# Interface changes in a minibinder against a helix-turn-helix domain protein

The starting design is an 88-residue, three-helix minibinder set against a helix-turn-helix domain protein from Pseudomonadota. All structures and binding effects here are computed, not measured.

Target sequence: MPEELLSTQAAAELVDEAIPEAGGSAYWSRVLTNNRREERNPPHRIPFERIGTGAFYRREDVAAFIEFEKSRRLGVLKLSGRAAEAIRAFGIGEKGGSASGRKLNVSAVTLQLDQTTGARFVQLVTSDPLMVYRLELGEAKALAKELADVVHAGERGAR

Starting design: SPEEGMQAIADWVEGQIKKLRSLVMDGSMEDRELLSKLEQLDHLAEQVYDFMKRQGLPEFRPFIPQFERFLRQIRELIAEVRREIAAQ

This is the structural model for those sequences.
């Protein structure tokens, strides 16, 4: 095993090289300095040696720290294979994707009066889930025509 | 099956919440990186939640309150990280 001793700056540069997506060598230098402080409670404390006024690290101890930091970052926002397959199969996040629609359970279609304006509107209520929709009379008329046309075509077997 | 698929997604989201909460609590990841990760998880969880609500399959029903809890937990963590960033 090599007995090479690294200054704090050299160690920080080594960590930065191994994990370039983080805060850079200046950030890692602060992390290493804070790691030495007894009042801090880092998740992985790195052994170091004092030589004169300087703090020095064995390369193998820096390598162990690098592996610890890599492992704790592993899997952050990385979909598992099964979760990824399910998301893909469901079409989640796809704009405009064609998926078979759920069954629409219409439980009521009623004429209502807007008590504030005096205007009449059509209220459509679904079940499972319970939703309440409001249609202006013109909108309801247009929808009724579209539905009638489609139903009529289906009854003739037009496809 | 749709139920097995949704269970896989739920397990993954729960694991991510636990992992990100740990990183928030121990302060080892840079705050803006944490916020970005939390916001990505929030977006994905919301997309899954909205999908389940739109589909209305009975098999998804138990997952609805579970994802409501997930979204609350993620948003609490987002709020905490935003407060920490604002204090800098």
């Amino acid at each position: 095993m090599p007995e090479e001793l690294l200054s704090t700056q050299a160690a920080a540069e080594l960590v930065d090289e191994a994990i370039p997506e983080a805060g850079g060598s200046a950030y890692w230098s602060r992390v290493l300095t804070n790691n030495r402080r007894e009042e801090r409670n880092p998740p992985h404390r790195i052994p170091f040696e004092r030589i004169g006024t300087g703090a020095f690290y064995r390369r193998e101890d820096v390598a162990a720290f690098i592996e610890f930091e890599k492992s704790r970052r592993l899997g952050v926002l990385k979909l598992s294979g099964r979760a990824a397959e399910a998301i893909r199969a469901f079409g989640i996040g796809e704009k405009g994707g064609s998926a078979s629609g759920r069954k629409l359970n219409v439980s009521a279609v009623t004429l209502q009066l807007d008590q504030t304006t005096g205007a009449r509107f059509v209220q459509l209520v679904t079940s499972d889930p319970l939703m309440v929709y409001r249609l202006e009379l013109g909108e309801a008329k247009a929808l009724a025509k579209e539905l009638a046309d489609v139903v009529h075509a289906g009854e003739r077997g037009a496809r | 099956s749709p139920e097995e698929g949704m269970q896989a997604i739920a397990d993954w989201v729960e694991g991510q919440i636990k992992k990100l909460r740990s990183l928030v609590m121990d302060g080892s990841m840079e705050d803006r990186e944490l916020l970005s990760k939390l916001e990505q998880l929030d977006h994905l969880a919301e997309q899954v939640y909205d999908f389940m609500k739109r589909q209305g399959l009975p098999e998804f029903r138990p997952f609805i309150p579970q994802f409501e809890r997930f979204l609350r937990q993620i948003r609490e963590l987002i709020a905490e990280v935003r407060r920490e960033i604002a204090a800098q």

The binder's first helix lies along two target helices and the loop between them. Its Ile9 meets target Ala86, Ile87 and Phe90, while its Trp12 and Gln16 hydrogen-bond to the loop's backbone. The second helix adds contacts with target Val76, Leu77 and Ile92, and the third touches target Phe90. At one end, binder Asp26 and Glu33 form salt bridges with target Arg72 and Arg73, respectively.

Each candidate is built on, and compared with, the current lead, initially the starting design.

## K19L

K19L is predicted to help binding. In the first helix, Lys19 touches target Val76 and hydrogen-bonds to the backbone of target Leu74. Leucine gives up that bond but rests against target Arg72, Gly75 and Val76. The broader nonpolar fit seems to outweigh both the lost bond and a new approach of binder Asp26 to the like-charged target Glu69. K19L is carried forward.

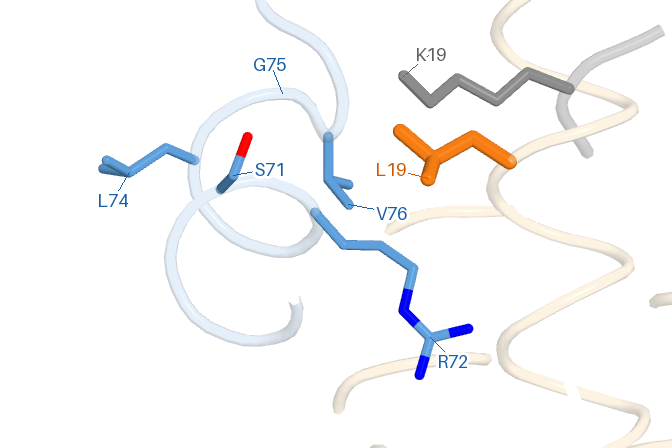
K19L beside target Arg72, Leu74, Gly75 and Val76, with the old side chain gray, the new one orange and target residues blue. These views use one predicted model apiece and draw its polar contacts as dashes; only those that persist from model to model count as bonds in the text.

## Q16M and L41M

Flag on Q16M with L41M: a predicted affinity loss. Binder Gln16 hydrogen-bonds to the backbone of target Gly75 and Leu77, whereas methionine only lies against target Val76 and Leu77. In the second helix, residue 41 touches target Leu77 either way. The missing bonds are a likely cause, though the two changes are not separated. Neither is kept.

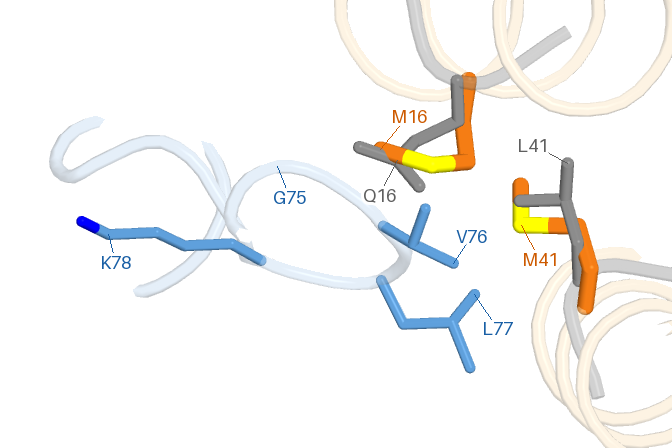
Q16M and L41M with target Gly75, Val76, Leu77 and Lys78.

## Q16Y

Given Q16Y, the candidate is expected to bind less well than the current lead. Tyrosine touches target Val76 but loses glutamine's backbone bonds. The pose also shifts, and binder Trp12 loses its hold on target Leu77 and Lys78. The ring probably fits poorly where a slender amide can reach the backbone. Gln16 stays.

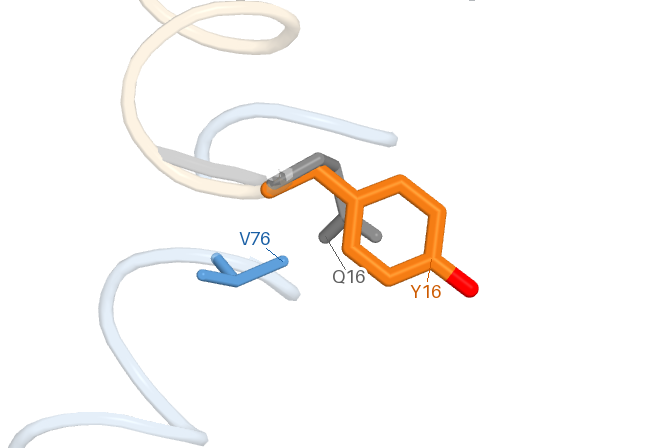
Q16Y near target Val76, with the old binder laid onto the new pose.

## Q55A

Predicted binding by the Q55A candidate resembles that of the current lead. Neither glutamine nor alanine makes a lasting target contact from this second-helix position, which may be why shortening it matters little. The change is not kept.

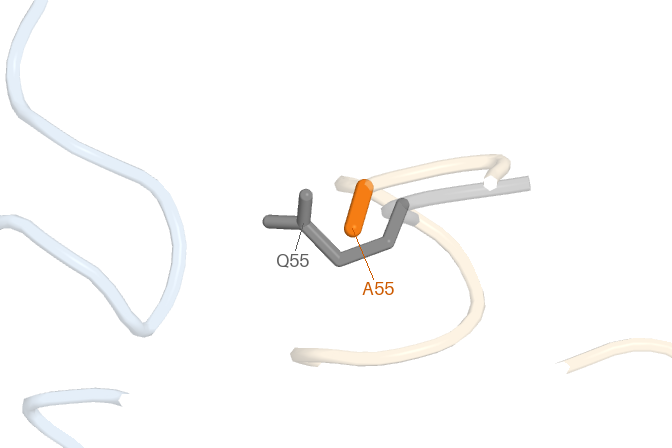
Q55A, with no target residue close enough to draw.

## A8D and L44M

Introduced together, A8D and L44M produce essentially no net change in modelled binding. In the first helix, aspartate touches target Arg82 as alanine does, with no salt bridge despite the opposite charges. In the second, residue 44 moves from target Ile87 to Leu79, plausibly an even trade of nonpolar partners. The current lead stands.

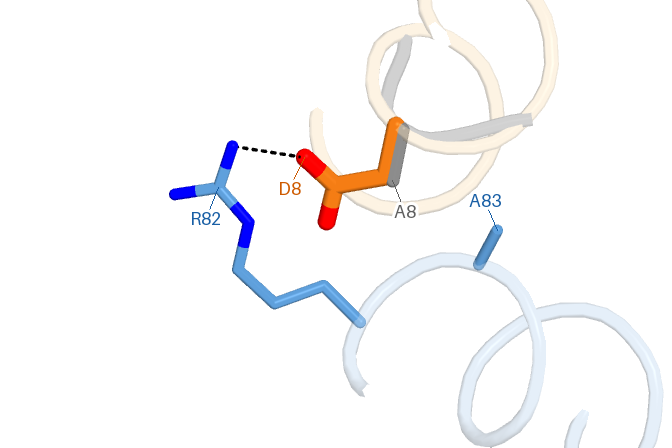
A8D near target Arg82 and Ala83, with the old binder laid onto the new pose.

## E4D

E4D makes little difference to predicted binding. Both acids only graze target Arg82 from the start of the first helix, so a shorter side chain of the same charge presumably has little to lose. Glu4 stays.

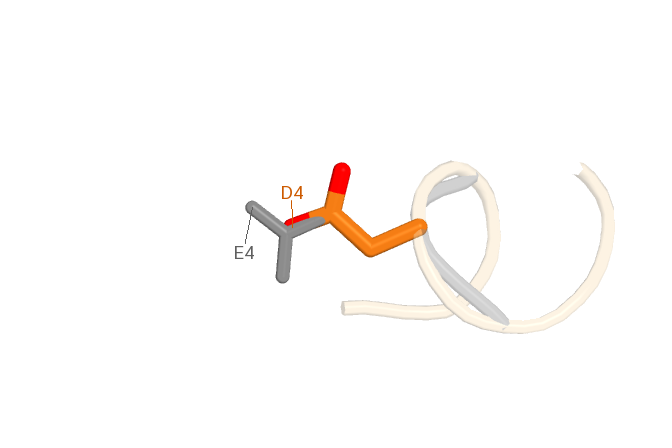
E4D, with the old binder laid onto the new pose and no target residue near enough to draw.

## L41F and F51Y

Flag on L41F with F51Y: a predicted affinity gain. Both second-helix positions keep their partners, target Leu77 for residue 41 and target Phe90 and Ile92 for residue 51. Binder Trp12, Lys37 and Leu44 lose contact with target Ser80, Leu77 and Ile87, respectively. The larger side chains may fill space better, but the contacts do not explain the gain, and neither change can be credited alone. Both are carried forward.

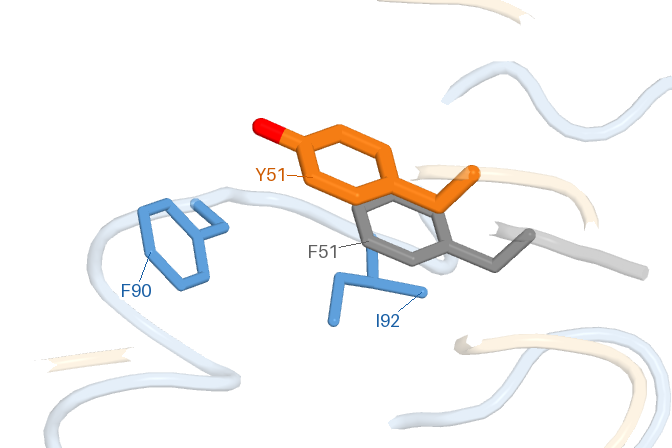
F51Y with target Phe90 and Ile92.

## F41Y

With F41Y, binding is expected to fall far short of the current lead's. Binder Phe41 sits against target Leu77, while the tyrosine candidate cannot be placed reliably on the target. Burying a hydroxyl in nonpolar surroundings could be the cost, though there is no dependable structure to show it. Phe41 stays.

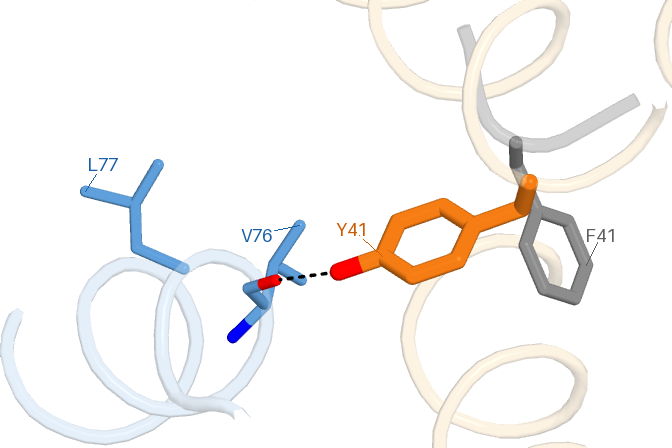
F41Y with target Val76 and Leu77.

## W12D and Y51F

The candidate with W12D and Y51F trails the current lead in computed binding. Binder Trp12 covers target Leu77, Lys78, Leu79 and Ala83 and bonds to the Lys78 backbone. Aspartate keeps Leu79 and Ala83 and hydrogen-bonds to target Ser80, while binder Gln16 picks up the Lys78 backbone. Residue 51 retains target Phe90 and Ile92. The new polar bonds probably cannot replace the broad indole surface, although Y51F may contribute. Neither change is kept.

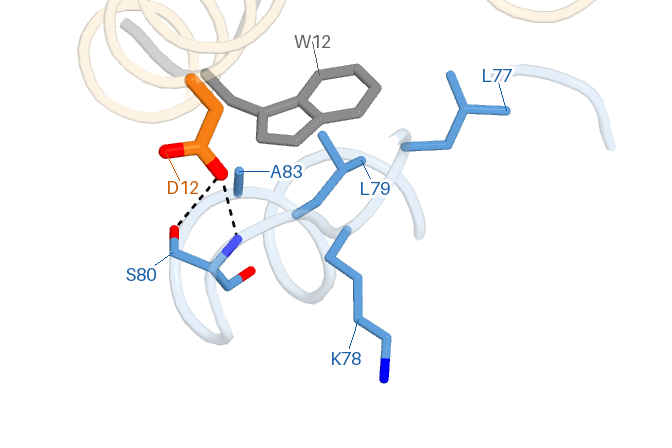
W12D with target Leu77, Lys78, Leu79, Ser80 and Ala83.

## S28A

Introduced into the current lead, S28A produces a predicted loss in binding. Ser28, in the loop after the binder's first helix, bonds to target Tyr27 and Arg73 through its backbone and to target Arg72 through its hydroxyl. Alanine keeps only the backbone bonds. The hydroxyl appears to matter, since regained contacts with target Leu77 and Ile87 and relief of the like-charge pairing at binder Asp26 do not compensate. Ser28 stays.

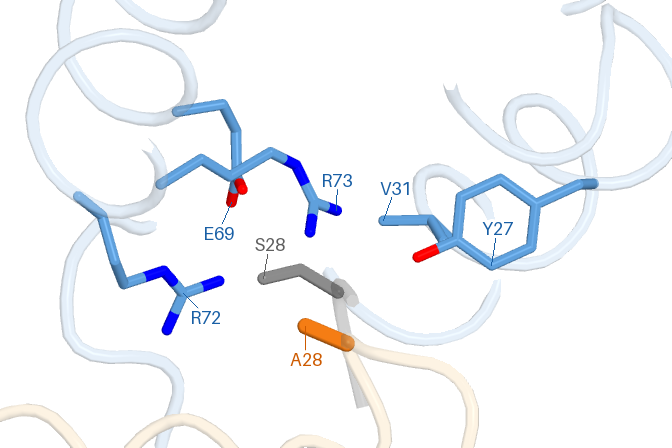
S28A with target Tyr27, Val31, Glu69, Arg72 and Arg73.

## L23F

L23F helps binding in the model. Near the end of the first helix, Leu23 reaches only target Arg72, while phenylalanine also reaches target Arg73 and Val76. The flat ring likely suits the valine and the arginines' aliphatic stems. Binder Ser22 and Ser28 also gain contacts with target Pro43 and Val31, respectively. L23F is carried forward.

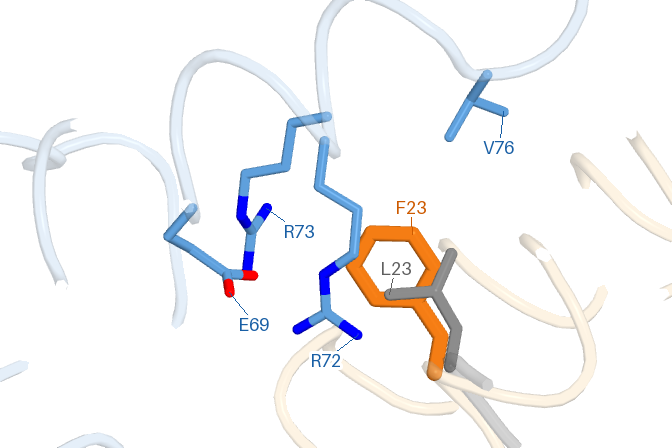
L23F with target Glu69, Arg72, Arg73 and Val76.

## S28A and K37L

Flag on S28A with K37L: a computed drop in affinity. Binder Ser28 now touches target Val31 and hydrogen-bonds to target Glu69 and Arg72; alanine loses these, keeping only its backbone bonds. In the second helix, leucine meets target Val76 just as Lys37 does. Given the earlier S28A result, losing the serine is the likelier cause. Both changes are dropped.

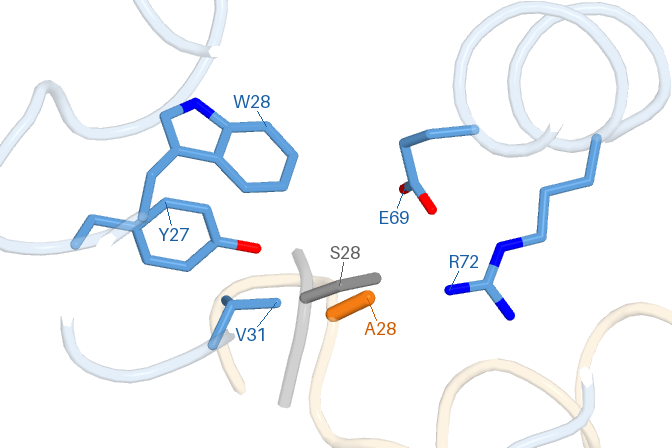
S28A with target Tyr27, Trp28, Val31, Glu69 and Arg72.

## L19W

Given L19W, the candidate is expected to bind far more weakly than the current lead. Tryptophan keeps leucine's contacts with target Arg72 and Gly75 but loses Val76. The binder's loop also loses bonds, from Gly27 and Glu30 to target Tyr27 and from Ser28 to target Glu69, although contacts with target Leu77 and Ile87 return elsewhere. The bulky indole may pry this end of the interface apart. Leu19 stays.

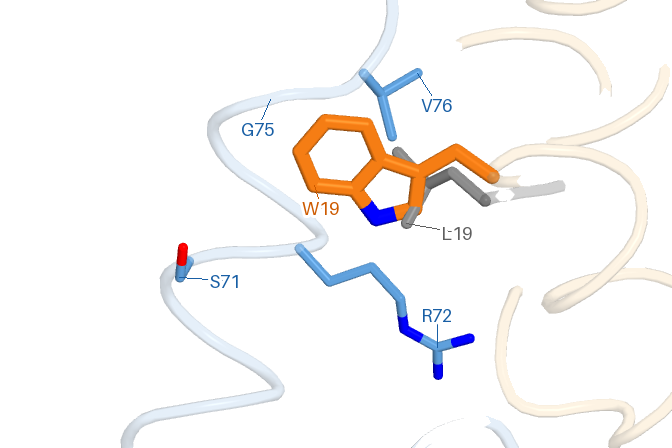
L19W with target Ser71, Arg72, Gly75 and Val76.

## I9Q

Modelled binding by the I9Q candidate trails that of the current lead by a wide margin. In the first helix, Ile9 nestles among target Ala83, Ala86, Ile87 and Phe90. With glutamine, no trustworthy binding arrangement emerges, plausibly because this nonpolar patch offers an amide little in return for shedding water. Ile9 stays.

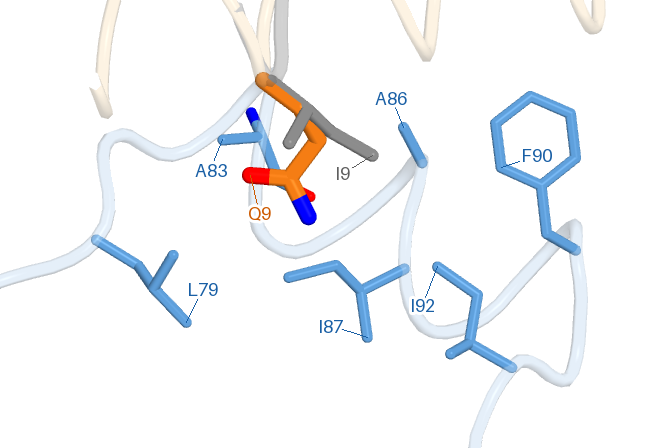
I9Q laid onto the earlier design's pose, with target residues including Ala83, Ala86, Ile87 and Phe90.

## L44T

Placed in the current lead, L44T leaves predicted binding about the same. Binder Leu44 now lies against target Ser107, Val125 and Leu130, whereas the smaller threonine has no persistent partner. As with the earlier methionine candidate, the result suggests that this position's contacts contribute little. The change is not kept.

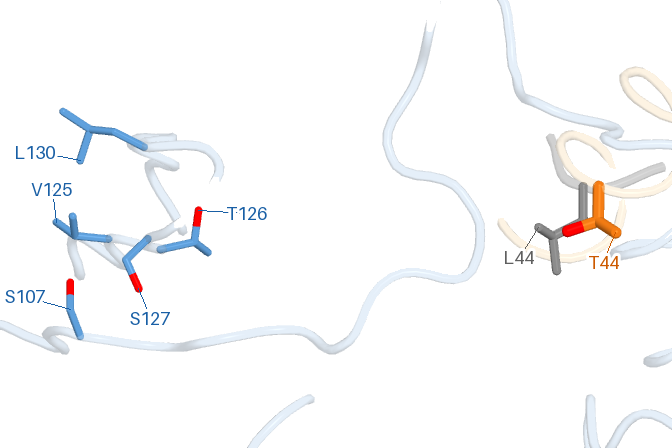
L44T with target Ser107, Val125, Thr126, Ser127 and Leu130.

## H43K

H43K has little effect on computed binding. In the second helix, His43 touches and hydrogen-bonds to target Asp128. Lysine forms no stable contact despite its complementary charge. Water may readily replace the histidine's bond at this target loop. The current lead stands.

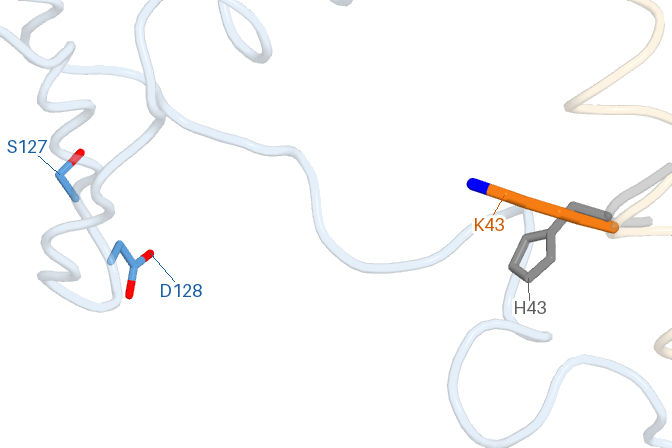
H43K with target Ser127 and Asp128.

## Q16N and F60M

Flag on Q16N with F60M: an expected affinity loss. The shorter asparagine keeps the bond to the backbone of target Leu77 but misses Gly75. In the third helix, methionine still touches target Phe90, without phenylalanine's ring. Either change could be responsible, though reduced reach fits the other losses at binder position 16. Neither is kept.

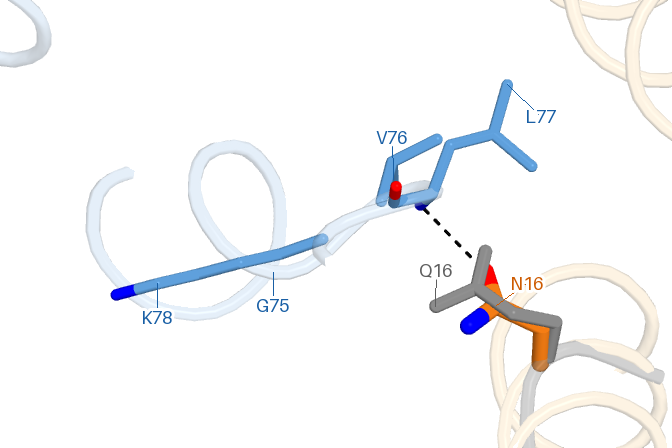
Q16N with target Gly75, Val76, Leu77 and Lys78.

## The design with K19L, L23F, L41F and F51Y

The best design in the series carries these four changes and is predicted to bind far better than the start, with a confidently modelled interface.

Final sequence: SPEEGMQAIADWVEGQIKLLRSFVMDGSMEDRELLSKLEQFDHLAEQVYDYMKRQGLPEFRPFIPQFERFLRQIRELIAEVRREIAAQ

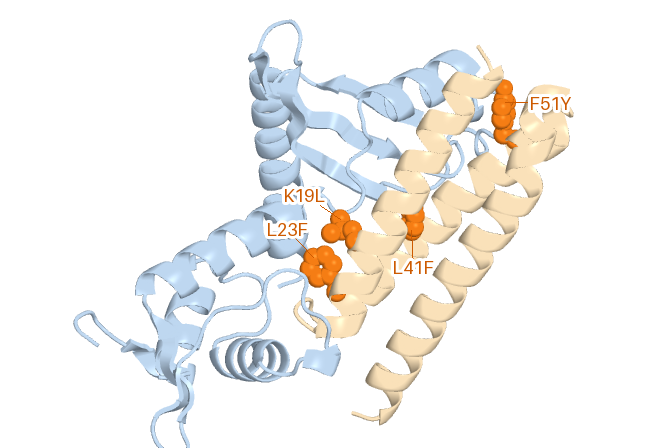
The final complex, with the target pale blue, the binder pale orange and side chains that differ from the start as orange spheres.

The predictions favor nonpolar coverage of the target's Ala83 to Ile92 patch, with binder Ile9 at its center, and a broad ring such as binder Trp12 on the adjoining loop. Binder Phe41 and Tyr51 are favored as a pair. Around target Arg72 to Val76, the binder does best with a medium-sized aliphatic residue at position 19 and an aromatic one at 23.

The favored polar contacts are specific: binder Gln16 spans the backbone of target Gly75 and Leu77, and binder Ser28 offers a hydroxyl to target Glu69 and Arg72. Binder positions 4, 8, 43, 44 and 55 tolerate the changes tried. The predictions argue most strongly against glutamine at binder position 9, tryptophan at 19 and tyrosine at 41. They also disfavor giving up the hydrogen bonds at 16 or 28 and, less certainly, putting a small acid at 12.